Researcher: The target is the plasmid stabilization system protein ParE, from Alphaproteobacteria: MRVAFSTEARRDLRYIAVFISADSLGAAFKLVGELETACLGLADHPQRYELVPGFEHLAYRRRPLGNYAIIYAVSDTILIVRVLHSAMDLSTALGD

The starting design is an 88-residue minibinder: SLEEDRINALARKTVMEMKKAMLPGLQKAIRELAGQGQPHSAIYQELPRMYLQEVEKRGAKEKYSKKVLAAMSEKFLLKAIDLILEML

Predicted starting complex, target first:
């Protein structure tokens, strides 16, 4: 099963990388790499993570990773919708 | 500010030159890891090391201010992420 990144998820990853790079370039690469690996790993058993409450009509699921959450949807492909900090309010961040 | 614009312009120019110098080695590493089914691994494992080697080779720590060096690292990181995402 193929994994694709939305425009918004790509922007999220860039923002996270810039934020972490204030500490170190190496730390930023390591975190983005871990997030991408987790995203690609969703191809294995893609429905094992729970649906996001309030967004079931979009089939959004949430995989936690450290201080971040990967929001994704499963169809004929896996779409990475967003990559958000765990502290963010999902209804605000995902809209509608 | 004019100082921020000068910092960013110098950082952008220097990173572009460094990226061109690093590209053949990066392409070789990606091809080797692609044979192992992990072409993007070269970005996470090798690029920071290659970048720091290029910084040292150019004497950039002695040549540029801390502000310029930080801007270079940021611009390099963003270009590397774009490359990774294009490989997907």
């Amino acid at each position: 099963m193929r994994v694709a990144f939305s425009t918004e998820a790509r922007r999220d990853l860039r923002y996270i990388a810039v934020f972490i790079s204030a500490d170190s370039l190496g730390a930023a690469f390591k975190l983005v790499g871990e997030l991408e690996t987790a995203c690609l790993g969703l191809a294995d058993h893609p429905q094992r993570y729970e649906l996001v409450p309030g967004f079931e009509h979009l089939a959004y699921r949430r995989r936690p990773l450290g201080n971040y959450a990967i929001i994704y949807a499963v169809s004929d492909t896996i779409l990475i919708v967003r990559v958000l900090h765990s502290a963010m309010d999902l209804s605000t961040a995902l809209g509608d | 500010s004019l100082e921020e614009d000068r910092i960013n312009a110098l950082a952008r120019k220097t990173v572009m030159e460094m990226k061109k110098a690093m590209l053949p080695g990066l392409q070789k590493a990606i091809r080797e890891l692609a044979g192992q089914g992990q072409p993007h691994s070269a970005i996470y494992q090798e690029l920071p090391r290659m970048y720091l080697q290029e910084v040292e080779k150019r004497g950039a720590k002695e040549k540029y201010s801390k502000k310029v060096l930080a801007a270079m690292s940021e611009k390099f990181l963003l270009k590397a992420i774009d490359l990774i995402l294009e490989m997907l």

How does it sit?

Modeller: Every structure and outcome here is a computational prediction, with no assay behind it. The binder's second and third helices lie against a helical face of ParE. Binder Leu47, Pro48, Phe76, Leu77 and Ala80 surround target Phe29. Binder Tyr44 hydrogen-bonds to target Glu36, and binder Asp82 forms a salt bridge with target Arg14.

Researcher: What do L47T and E86G do?

Modeller: The design ranks lower, so the start remains the incumbent, our best so far. Binder Leu47 rested against target Phe29, while binder Glu86 only grazed target Arg10. Threonine may cover the ring less well and glycine may loosen helix 3, but no reliable pose emerges.

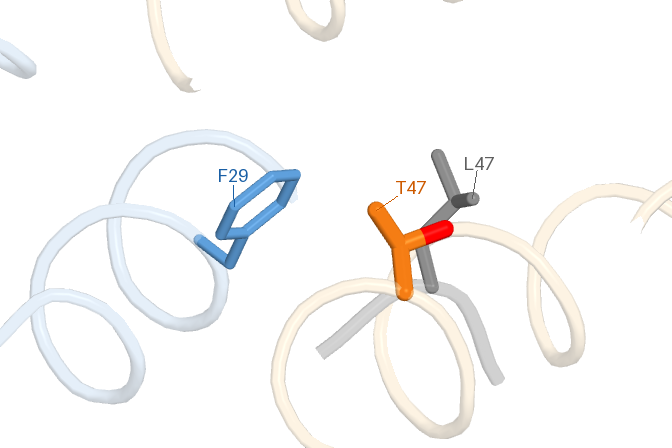
L47T beside target Phe29, with the old side chain gray, the new one orange and target residues blue. The close-ups each come from a single predicted structure, whose polar contacts are dashed; the discussion ignores those that don't recur across predictions.

Researcher: And E74T with I81M?

Modeller: That ranks higher and becomes the incumbent. In helix 3, Thr74 keeps the contact with target Val18 and adds a hydrogen bond to target Ser21. Where isoleucine met only target Val32, the longer, flexible methionine also reaches target Leu13, Arg14 and Ala17. Either mutation could be responsible.

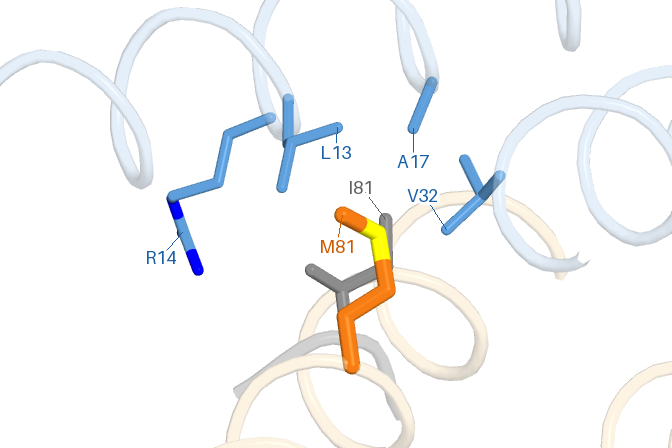
I81M among target Leu13, Arg14, Ala17 and Val32.

Researcher: What about S73F and T74S?

Modeller: They are predicted to be very damaging, and the binder cannot be placed with confidence. Its Ser73 lay against target Leu25, where phenylalanine may be too bulky. Serine at 74 also lacks threonine's methyl group, possibly useful against target Val18.

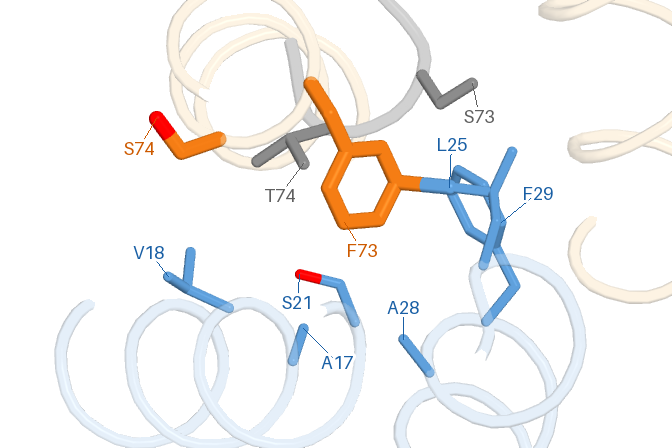
S73F and T74S near target Val18, Ser21 and Leu25.

Researcher: Suppose we combine S73Q, L77M and M81R.

Modeller: The combination is predicted to be advantageous, and all three carry forward. Binder Gln73 trades contact with target Leu25 for a hydrogen bond to the target's Ser21 backbone. Binder Met77 keeps target Ala17, Leu25 and Phe29 and adds Ser21, Ala28 and Val32. Binder Arg81 exchanges methionine's packing for a salt bridge with target Glu36, though close to the like charge of target Arg14. This design alone cannot divide the credit.

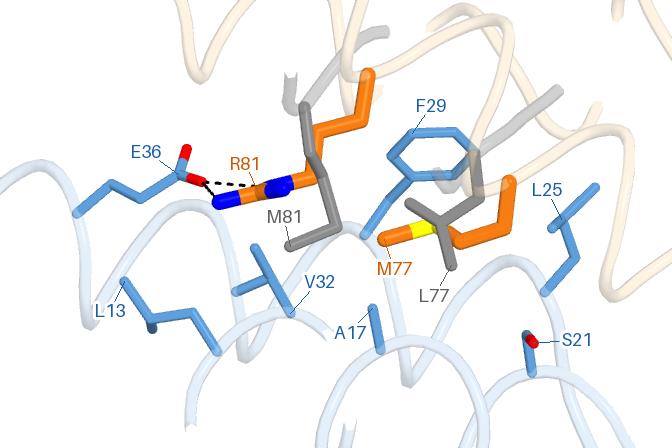
L77M and M81R with target Ala17, Phe29, Val32 and Glu36.

Researcher: How do Q73F and L78Y fare?

Modeller: They rank far lower, without a dependable pose. Phenylalanine cannot make glutamine's hydrogen bond to target Ser21, and tyrosine may crowd the spot where binder Leu78 met target Arg14 and Val18.

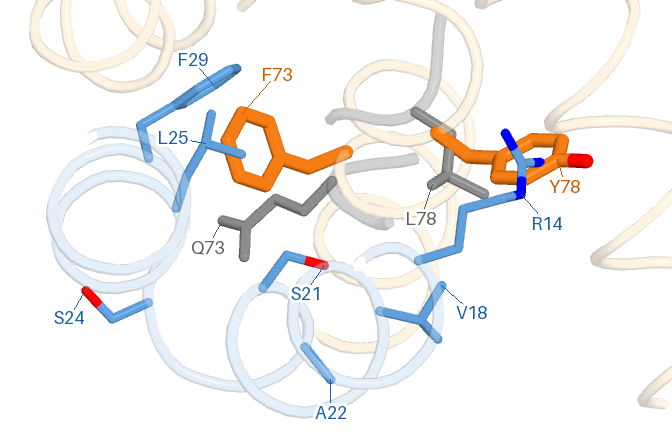
L78Y and Q73F laid onto the incumbent's pose, near target Arg14, Val18 and Ser21.

Researcher: And Y44L, Q73Y and R81K together?

Modeller: By the model, that design is much less likely to bind, and its placement is uncertain. Binder Tyr44 lay across target Phe29, Val32, Gly33 and Glu36, and leucine lacks both its ring and its hydrogen-bonding hydroxyl. The bond from binder Gln73 and the salt bridge from binder Arg81 may suffer too.

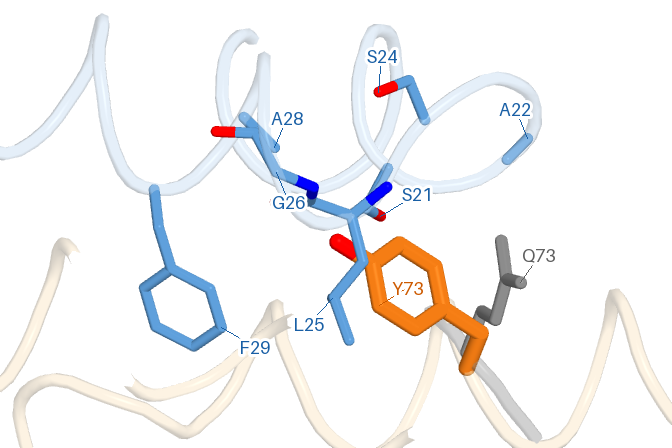
Q73Y laid onto the incumbent's pose, near target Ser21, Ala22 and Leu25.

Researcher: What of A70V, L78K and R81K?

Modeller: They rank far below the incumbent, with no clear pose. Binder Ala70 only brushed target Ala22. Lysine at 78 would put positive charge beside target Arg14, and lysine at 81 may reach target Glu36 less well than arginine, but neither effect is isolated.

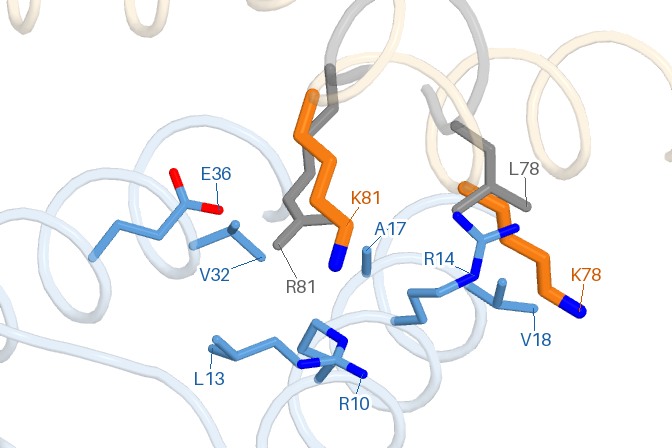
R81K and L78K laid onto the incumbent's pose, near target Arg14, Val18 and Glu36.

Researcher: What does M77L do alone?

Modeller: It is predicted to be very damaging, leaving no trustworthy pose. Methionine's unbranched chain plausibly fits between target Ala17, Phe29 and Val32 better than branched leucine. Earlier designs did dock with Leu77, so its cost seems to depend on its neighbours.

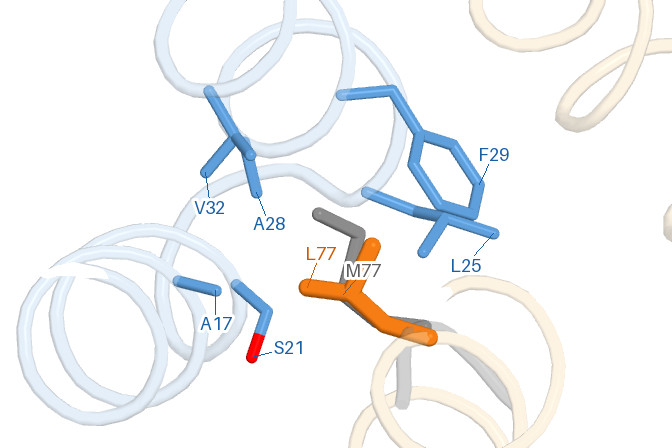
M77L among target Ala17, Ser21, Leu25, Ala28, Phe29 and Val32.

Researcher: And Q73G alone?

Modeller: It ranks far lower, and the binder sits differently. The hydrogen bond to the target's Ser21 backbone disappears, and glycine merely skims target Phe29. That bond may help anchor this incumbent.

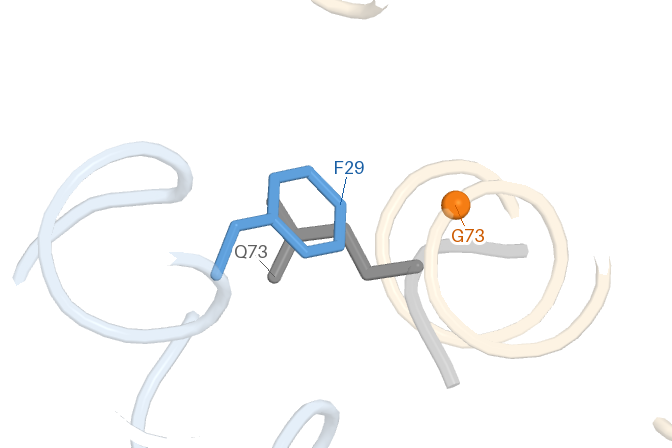
Q73G near target Phe29, with the old binder laid onto the new pose.

Researcher: What happens with P48Y and M77L?

Modeller: The model makes binding much less likely and offers no convincing pose. Binder Pro48 touched target Gly26 and Phe29, while binder Met77 packed broadly nearby. Since M77L alone is so costly, this says little about the tyrosine.

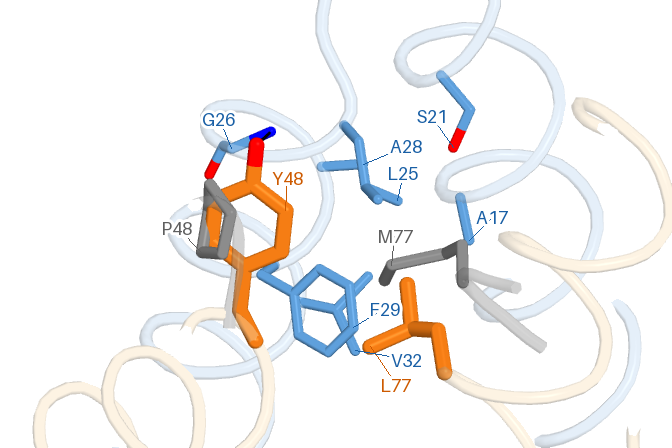
M77L and P48Y with target Ala17, Leu25, Gly26 and Phe29.

Researcher: How about T74Y, M77S and L78Q?

Modeller: That set is predicted to be severely damaging, and the pose is unresolved. Serine and glutamine put polar groups where binder Met77 and Leu78 covered nonpolar surface, including target Ala17 and Val18. Tyrosine may also be too large for threonine's place beside that valine.

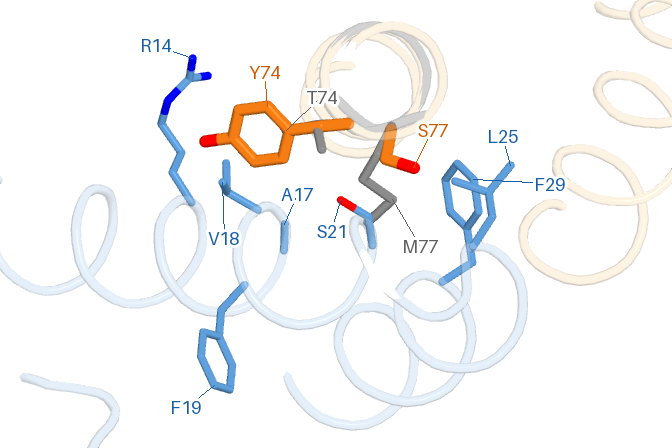
M77S and T74Y laid onto the incumbent's pose, near target Ala17, Val18 and Phe29.

Researcher: And P48Y with Q73G?

Modeller: This design ranks far higher and becomes the incumbent. Binder Tyr48 keeps proline's contacts with target Gly26 and Phe29 and adds Leu25, which binder Gly73 scarcely reaches. Binder Pro39 and His40 gain contacts with target Thr37, while binder Leu47 leaves target Phe29. Because Q73G alone ranks far lower, the tyrosine makes the difference here, probably by covering more nonpolar surface. Whether glycine helps make room for it remains open.

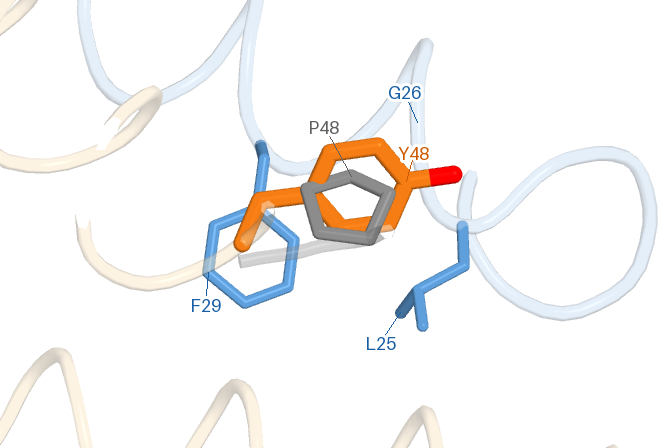
P48Y against target Leu25, Gly26 and Phe29.

Researcher: What do Y48G and L78A do?

Modeller: They rank far lower, with no credible placement. Glycine removes the ring over target Leu25, Gly26 and Phe29, and alanine shortens the side chain against target Arg14 and Val18. Lost packing at either site could explain it.

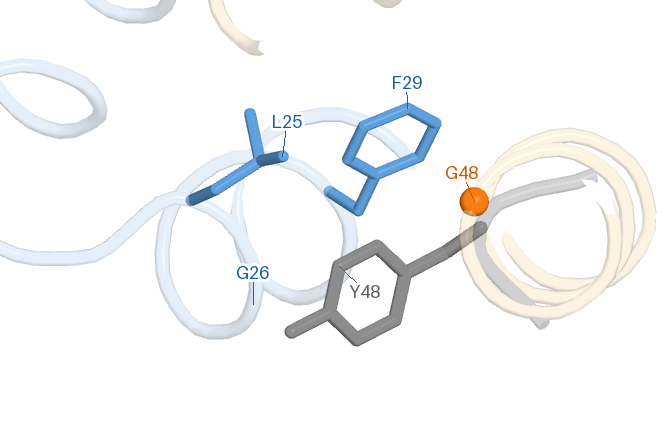
Y48G laid onto the incumbent's pose, by target Leu25, Gly26 and Phe29.

Researcher: And R81M?

Modeller: It is predicted to be advantageous and is kept. Arginine bonded to the target's Arg10 backbone and paired with its Glu36; methionine instead nestles against target Leu13, Arg14, Ala17 and Val32. Binder Asp82 regains its salt bridge with target Arg14, and binder Leu85 its contact with target Arg10. This largely nonpolar patch apparently rewards packing over charge.

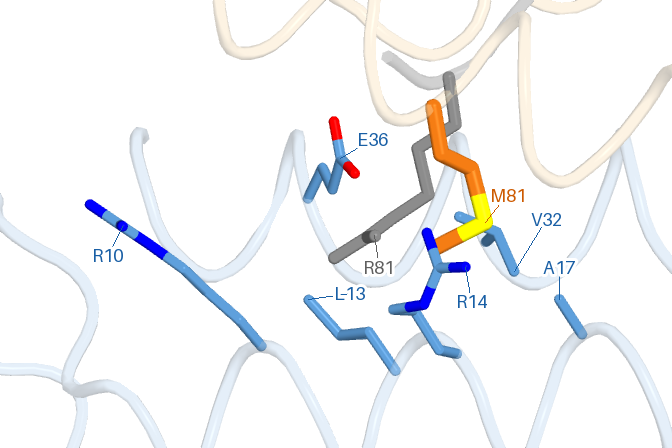
R81M among target Leu13, Arg14, Ala17, Val32 and Glu36.

Researcher: What about H40R, K66E and A70K?

Modeller: They are predicted to be tolerated, ranking about level, so the incumbent stays. Binder Arg40 replaces histidine's hydrogen bond to target Glu36 with a salt bridge. Binder Lys70 newly touches target Ala22 and bonds to its backbone, while position 66 has no lasting contact either way. The contacts don't explain why no gain follows.

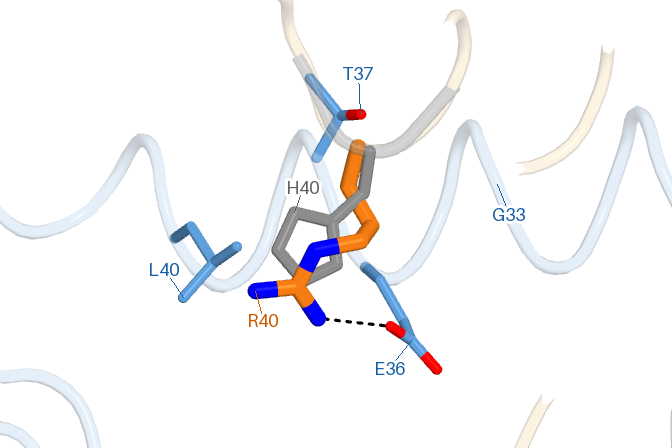
H40R beside target Gly33, Glu36, Thr37 and Leu40.

Researcher: And Y44E with F76A?

Modeller: By the model, that design is far less likely to bind. Of tyrosine's packing, binder Glu44 retains only target Gly33, and it brings a negative charge near target Glu36 where there was a hydrogen bond. Binder Ala76 loses phenylalanine's contact with target Phe29. Repulsion and lost packing may both contribute.

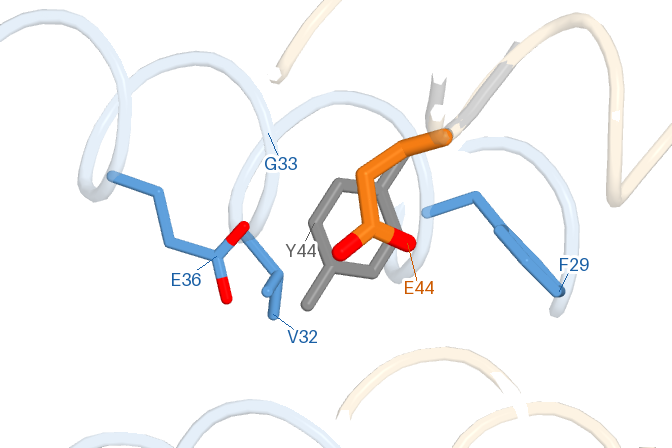
Y44E with target Phe29, Val32, Gly33 and Glu36.

Researcher: Which design ranks highest overall?

Modeller: The one carrying P48Y, S73G, E74T, L77M and I81M, which ranks far above the start and has a confidently predicted interface: SLEEDRINALARKTVMEMKKAMLPGLQKAIRELAGQGQPHSAIYQELYRMYLQEVEKRGAKEKYSKKVLAAMGTKFMLKAMDLILEML

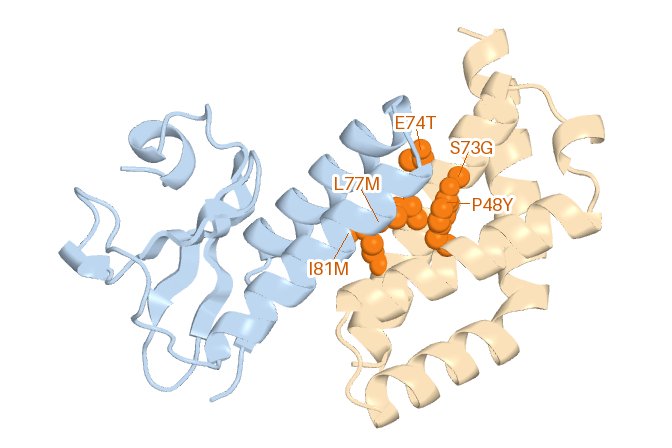
The final complex, target pale blue and binder pale orange, with side chains that differ from the start as orange spheres.

Researcher: What does this target want from a binder?

Modeller: The predictions favor aromatic cover around target Leu25 and Phe29, supplied by binder Tyr44, Tyr48, Tyr51 and Phe76, with Tyr44 also hydrogen-bonding to target Glu36. They favor flexible, nonpolar methionines at binder positions 77 and 81, reaching target Ala17 and Val32. Those two and Tyr48 have the most direct support. Around them, the best design sets Thr74 and Leu78 against target Val18, Asp82 against target Arg14, and His40 against target Glu36.

They disfavor removing binder Gln73's hydrogen bond without Tyr48 present. Less certainly, since the mutations come in groups, they disfavor aromatic rings at binder position 73, small or polar replacements in the packed core, negative charge at 44 and positive charge at 78.